Interviewer: The target is an SGNH/GDSL hydrolase family protein from Clostridium sp.

Target sequence: MINSVYVYGDSILRGTILDSSKKTYYSMKENIAQKLQEKFNICVNNKSKFGRTILKGAREIKAMLRKNEECDLVVLEYGGNDCDHRWCEVSINPEGEHIPNTPIDIFEKVYNEIISEIKSKGIQVAVTSLPPIDSERYFNWVTQNGLNKDNVLMWLKDKQTIAHYQELYSLTATKVALQNNCIYIDIRSEFLKQRDYREFMCEDGIHPNEKGQQLIEETISKYLNSHIAI

Starting nanobody, numbered sequentially: QVQLQESGGGVVGPGGSLRLACAFSGRTSDILVVAWFRQTPGEERDFVAAISLSSGITSYGDFVEGRFTITRDNAKNTVNLQMNFLKPEDTADYYCAAMSDDYGKGTIAYWGQGTQVTVSS

Modelled complex:
Amino acid sequence: MINSVYVYGDSILRGTILDSSKKTYYSMKENIAQKLQEKFNICVNNKSKFGRTILKGAREIKAMLRKNEECDLVVLEYGGNDCDHRWCEVSINPEGEHIPNTPIDIFEKVYNEIISEIKSKGIQVAVTSLPPIDSERYFNWVTQNGLNKDNVLMWLKDKQTIAHYQELYSLTATKVALQNNCIYIDIRSEFLKQRDYREFMCEDGIHPNEKGQQLIEETISKYLNSHIAI
Amino acid sequence: QVQLQESGGGVVGPGGSLRLACAFSGRTSDILVVAWFRQTPGEERDFVAAISLSSGITSYGDFVEGRFTITRDNAKNTVNLQMNFLKPEDTADYYCAAMSDDYGKGTIAYWGQGTQVTVSS
């Protein structure tokens, strides 16, 4: 029986929204935690934080495990920040080598390790896929503050590379979930089923808007209903 | 946050030299690149020069043509722009920008207030 859930992720599960008029971010007062608590009458601790990579998340999860607090399920959502690059460095040195914030091999290794550690405590694990992103919006967003667009594009070869690389991290999360017999929550497919998923994304191309957050909440609720309901 | 203060602007004759300084303070450990831009009234900002604080790699706008040199002093949190062989076309407000990547927000730039450079004939 699942009565206590911890959520570890980044801005996606935190419910972070871009205010385009102010070019600032805010977190929704009611996010997935409130919706799940009301729907299932369970305790949900949302530890997701804007900007988290799996390396930072893993340290926070290990700290939680050492406290031996009651936890029946951990929901994990990482990869969006791990796959990103230091675009200002790319802008000034487009012929150089640039690695993502968390190289893919380290991302996969740490994901596997933290899942194993959670399961060793008798805690169930759910892993989400990542929502798709809009490469065109994100390219414009990261280059808008004085970066050399031609240099960034030279390094990328194609703007779509941004989305394809993020897709690789989402697929790696899927692989990790399957290899470890985790509950798999396929957020990505629910966005892709929409006629135009871009209507569910903020101007930055990487954060779901209010409609997108609602879709995430509905998706997670559906998957957890089949696993929480006794 | 990061605060920037430019200095060193002024009036000089053609062929003269000026040295601009950009001092930055606050949450500086996340700053990756410092750049100079310039702007004339009614026009967009033009890229002048940039330097990576970690690698020291530099980049220059085409119009610089070897006349300017950007340098860093990481211990003092300053970046300097040495401008030589100045032309009337170099007359503009010069702005420094400190750039960071803030995970999930893309690239963030903090701008100074600008310093005027005037090259009079």

Designer: Every structure and effect on binding here comes from computation, not experiment.

Interviewer: The first step is S54→G in the binder's CDR2, where serine grazes the target's E89. Is the mutant a worse binder?

Designer: No, it is predicted to bind about the same. Glycine makes no lasting contact, and serine probably contributes little. The baseline stays.

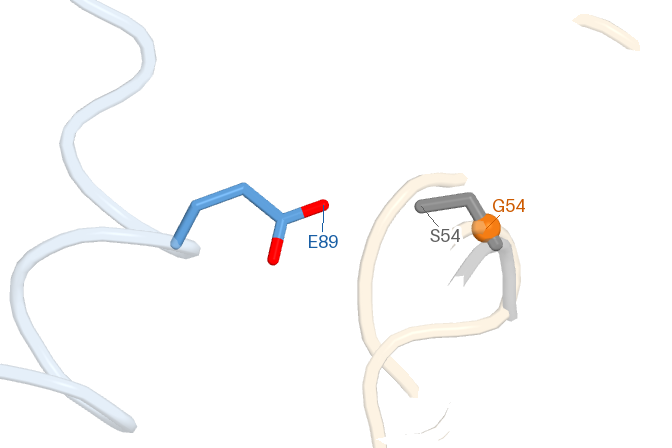
S54→G beside target E89, with the old side chain gray, the new one orange and target residues blue. The close-ups each come from a single predicted structure, whose polar contacts are dashed; some don't hold up in repeat predictions, and the text doesn't count them.

Interviewer: M99→Y changes a CDR3 methionine resting against target C88, G146 and L147. Does it strengthen, weaken or preserve binding?

Designer: Strengthens, by this estimate, so it becomes the baseline. Tyrosine contacts target C88, N145 and L147 and hydrogen-bonds to the N145 backbone. A ring offering both packing and a polar group probably suits this spot, even though the binder's D101, Y103 and T107 each lose an interaction.

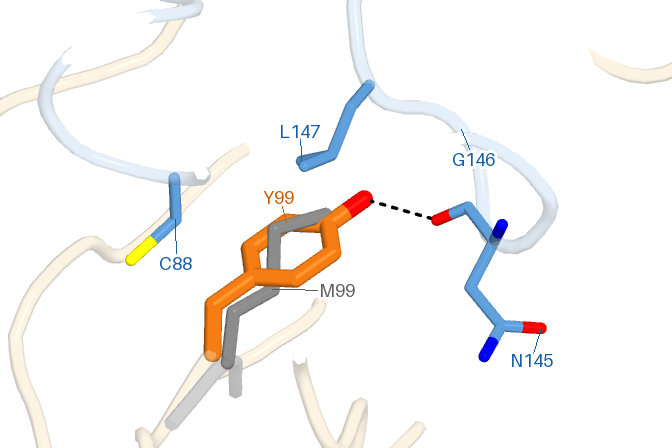
M99→Y with target C88, N145, G146 and L147.

Interviewer: CDR3's G106 just brushes target Y138 and V142. Is the effect of G106→L on affinity positive, negative or null?

Designer: Predicted to be strongly negative. Leucine reaches target W141, but the binder's Y103 loses target N101, and its G104 loses a backbone hydrogen bond to target N81. The loop probably needs glycine's small size or flexibility.

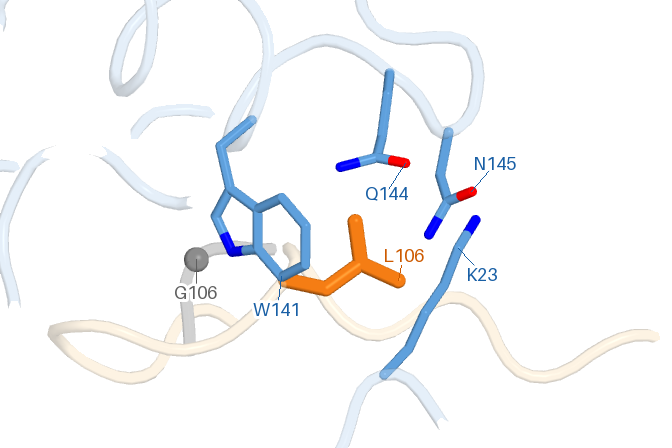
G106→L near target K23, W141, Q144 and N145, with the old binder overlaid on the new pose.

Interviewer: Next is L32→F/Y103→W/A109→Q. CDR1's L32 touches target R86 and C88, while in CDR3, Y103 touches target G51 and N101, and A109 target N145. Does the binder attach better?

Designer: No, it is expected to attach far less well. Phenylalanine keeps only R86 and tryptophan only G51. Glutamine adds a hydrogen bond to the N145 backbone, and the binder's S54 gains one to target E89. The larger rings may fit poorly, but no single mutation can be blamed.

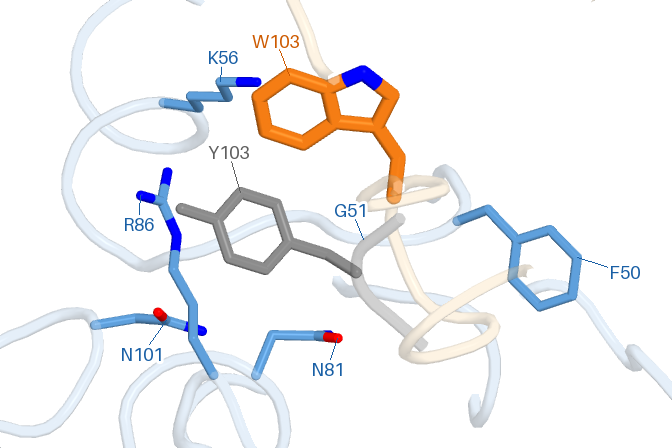
Y103→W with target F50, G51, K56, N81, R86 and N101.

Interviewer: CDR2's S59 sits against target I92. Is the binder worse after S59→V?

Designer: Yes, it is predicted to bind worse. Valine still touches I92, and a hydrophobic partner would seem suitable, so the contacts don't explain the loss.

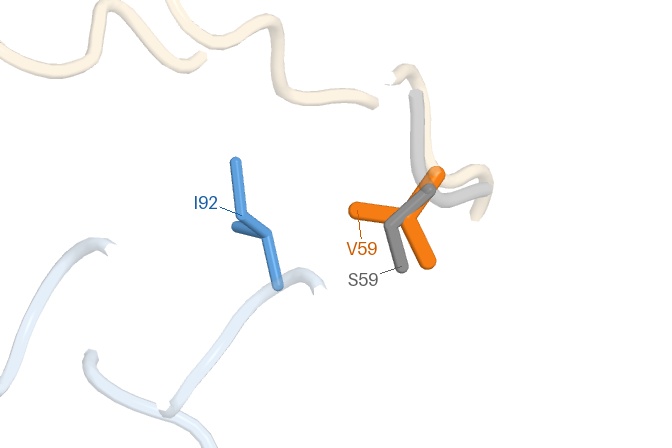
S59→V beside target I92.

Interviewer: What is your estimate for Y103→R, replacing the ring that lies against target G51 and N101?

Designer: Modelled binding is preserved, and the baseline keeps tyrosine. Arginine only skims target F50, G51 and N81, which suggests that the ring's packing is dispensable.

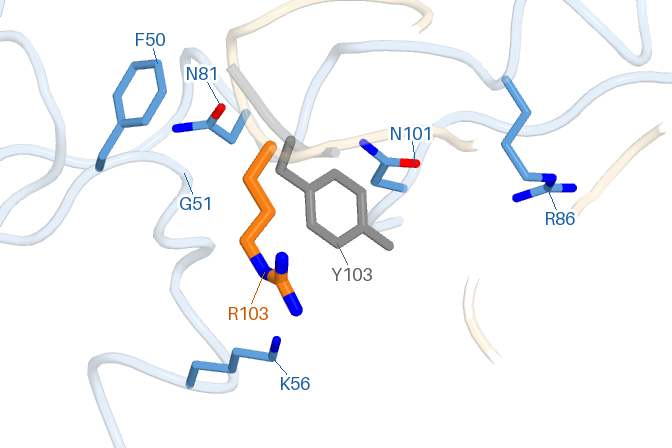
Y103→R with target F50, G51, K56, N81, R86 and N101.

Interviewer: The backbone of CDR3's G104 hydrogen-bonds to target N81. What effect does G104→P have on affinity?

Designer: Null, in the prediction, so glycine stays. Proline has no steady contact. The binder's Y103 trades target N101 for F50, and its K105 leaves target Y25 and F50. This stretch apparently can rearrange at little cost.

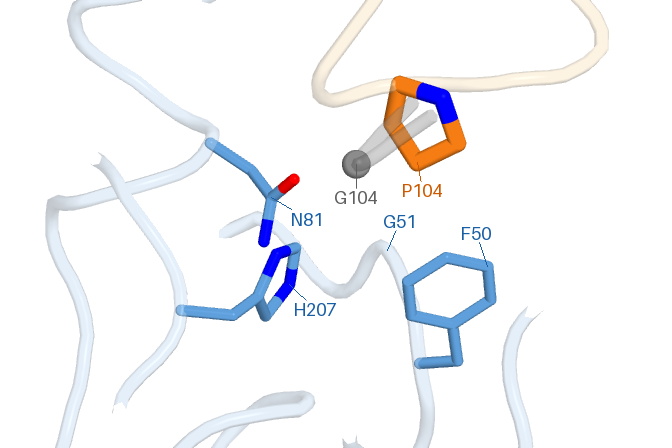
G104→P with target F50, G51, N81 and H207.

Interviewer: CDR3's D101 makes only glancing contact with target R86 and N101. Does the binder attach better after D101→H?

Designer: Yes, it is predicted to attach better, and this becomes the baseline. Histidine packs against both target residues and hydrogen-bonds to the asparagine. Aspartate looks like a natural partner for arginine, but a polar ring probably makes fuller contact here.

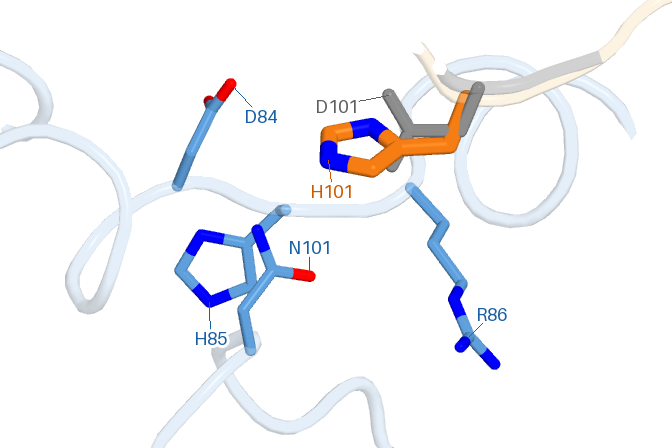
Binder D101→H with target D84, H85, R86 and N101.

Interviewer: Y99 contacts target C88, N145 and L147 and bonds to the N145 backbone. Does Y99→S make a worse binder?

Designer: Yes, far worse by prediction, and no reliable bound arrangement emerges. Serine keeps a hydroxyl but lacks the reach and bulk of methionine or tyrosine, so this position probably anchors the interface.

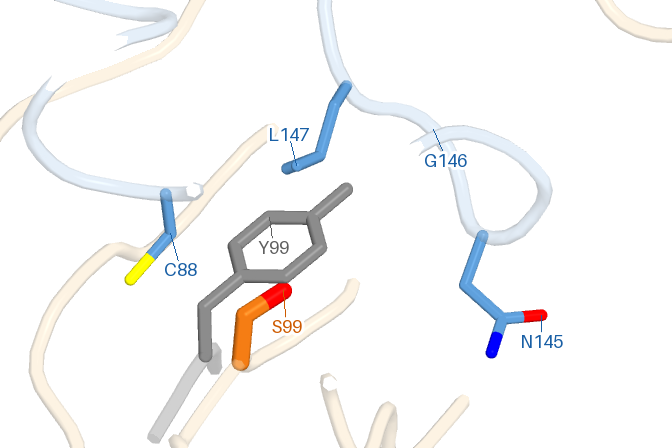
Y99→S with target C88, N145, G146 and L147.

Interviewer: Now I57→Y/D102→M/K105→Q. CDR2's I57 touches target N93. In CDR3, D102 grazes target F50, while K105 lies against target Y25 and F50, its backbone bonded to target W141. Is binding strengthened, weakened or preserved?

Designer: Preserved, by this estimate, and the baseline stands. Tyrosine adds target I92, methionine finds no stable partner, and glutamine loses F50 but keeps Y25 and the backbone bond. The binder's T107 also picks up target L147. These positions may be tolerant, or gains and losses may cancel.

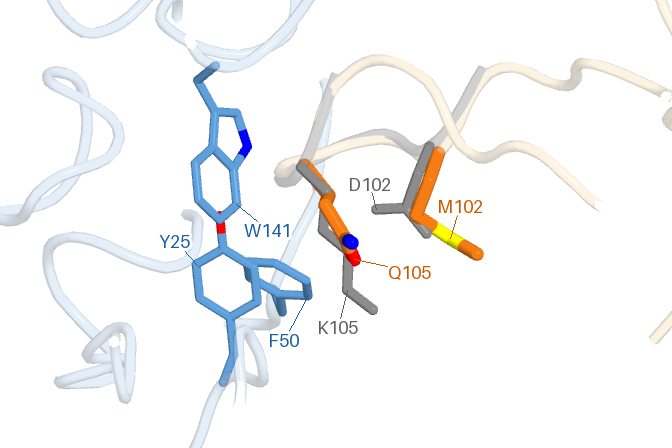
K105→Q and D102→M with target Y25, F50 and W141.

Interviewer: In this baseline, Y103 touches target G51, T53 and N101. What is the effect of Y103→L?

Designer: Null for predicted affinity, so tyrosine remains. Leucine touches the same residues. The binder's H101 gains a hydrogen bond to the target's H85 backbone, and its A50 replaces S59 against target I92. Again, an aromatic ring seems optional at 103.

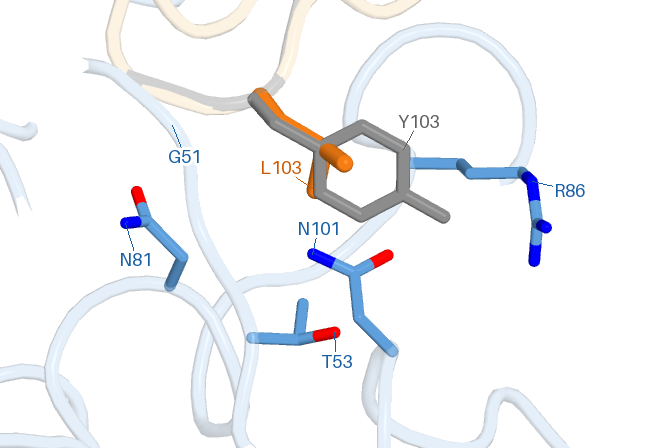
Y103→L with target G51, T53, N81, R86 and N101.

Interviewer: Y99→W/D102→R/T107→V falls entirely in CDR3. On the target, Y99 contacts C88, N145 and L147, D102 brushes F50, and T107 hydrogen-bonds to the V142 backbone. Does the binder attach better?

Designer: Yes, it is expected to, and all three enter the baseline. Tryptophan covers target C88, G146 and L147 and retains a bond to the N145 backbone. Valine gives up threonine's bond but nestles against target W87, V142 and L147, while arginine has no steady contact. Fuller hydrophobic packing is a plausible reason, though no mutation is isolated.

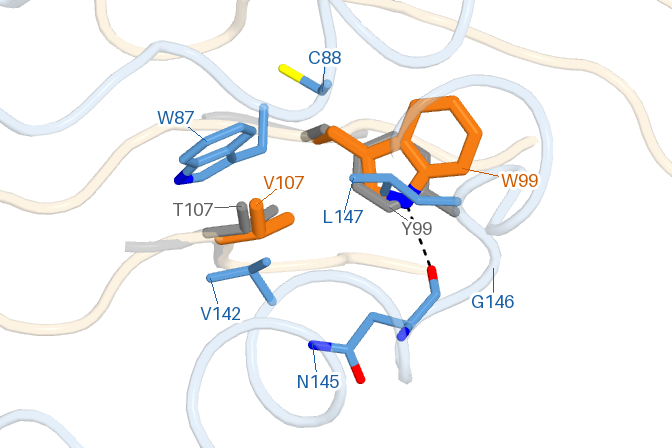
Y99→W and T107→V with target W87, C88, V142, N145, G146 and L147.

Interviewer: Take L32→I/S54→A/V107→K. On the target, L32 touches R86 and C88, S54 grazes E89, and V107 meets W87, V142 and L147. Is this a worse binder?

Designer: Yes, it is predicted to bind far worse. Isoleucine keeps leucine's partners, and alanine has none. Lysine touches target W141 and V142 but loses W87 and L147, and the binder's K105 loses its backbone bond to W141. A charge in this hydrophobic patch is my suspect, but the other mutations may contribute.

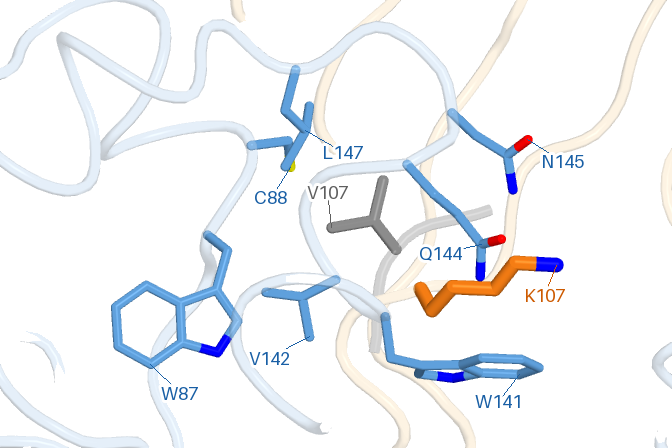
V107→K with target W87, C88, W141, V142, Q144, N145 and L147.

Interviewer: How do you estimate L32→W alone, replacing the leucine against target R86 and C88?

Designer: It greatly weakens computed binding. Like phenylalanine, tryptophan keeps R86 and loses C88. The binder's V107 also leaves target V142, and new hydrogen bonds from binder S54 to target E89 and from V107's backbone to target N145 don't compensate. A bulky ring probably shifts how the binder sits.

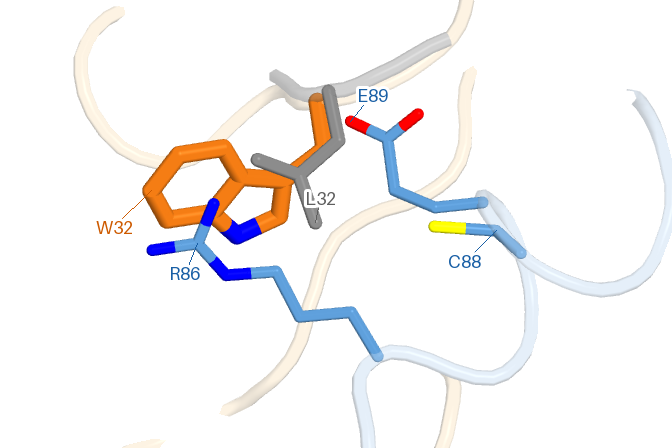
L32→W with target R86, C88 and E89.

Interviewer: CDR2's T58 only skims target I92. Is the effect of T58→Q positive, negative or null?

Designer: Null, as modelled, so threonine stays. Glutamine makes no lasting contact, probably because this position lies at the edge of the interface.

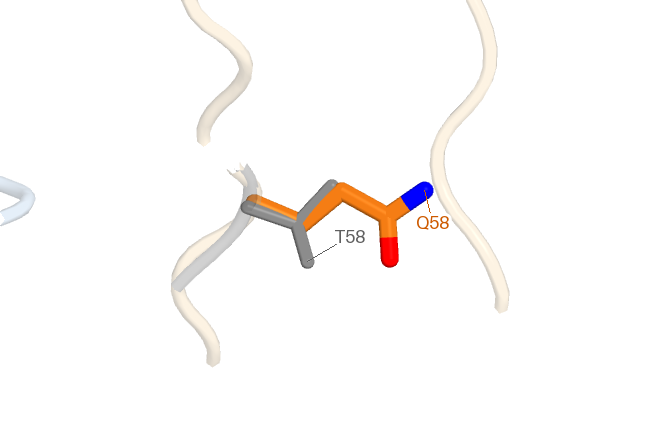
T58→Q, with no target residue close enough to be drawn.

Interviewer: Which design comes out best, and what does this target want?

Designer: The best carries M99→W/D101→H/D102→R/T107→V. It has a confidently modelled interface and is predicted to bind far better than the start.

Its sequence is: QVQLQESGGGVVGPGGSLRLACAFSGRTSDILVVAWFRQTPGEERDFVAAISLSSGITSYGDFVEGRFTITRDNAKNTVNLQMNFLKPEDTADYYCAAWSHRYGKGVIAYWGQGTQVTVSS

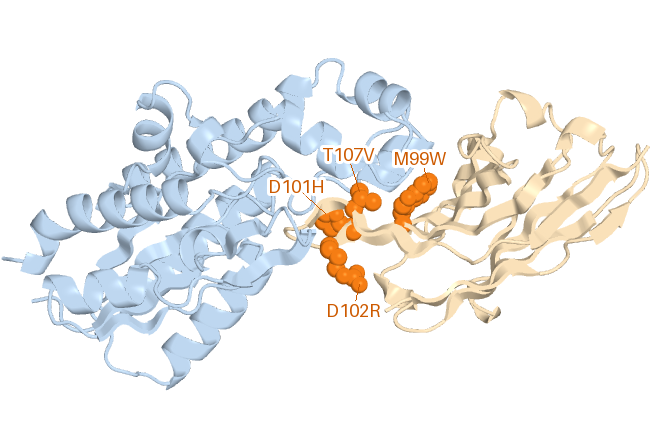
The final complex, with the target pale blue, the binder pale orange and side chains that differ from the start as orange spheres.

Designer: The predictions favor a large aromatic at binder position 99, covering target C88 and L147 and bonding to the N145 backbone, and histidine at 101, against target R86 and N101. Valine at 107 appears to suit the target's hydrophobic W87, V142 and L147, though that evidence comes only from combined mutations.

They also favor keeping the binder's L32, S59 and G106. Its positions 54, 58, 103 and 104 tolerate the single substitutions tried, without gain. Avoid a small residue at 99, bulky rings at 32, valine at 59, leucine at 106 and probably lysine at 107. Extra hydrogen bonds do not appear to rescue poor packing.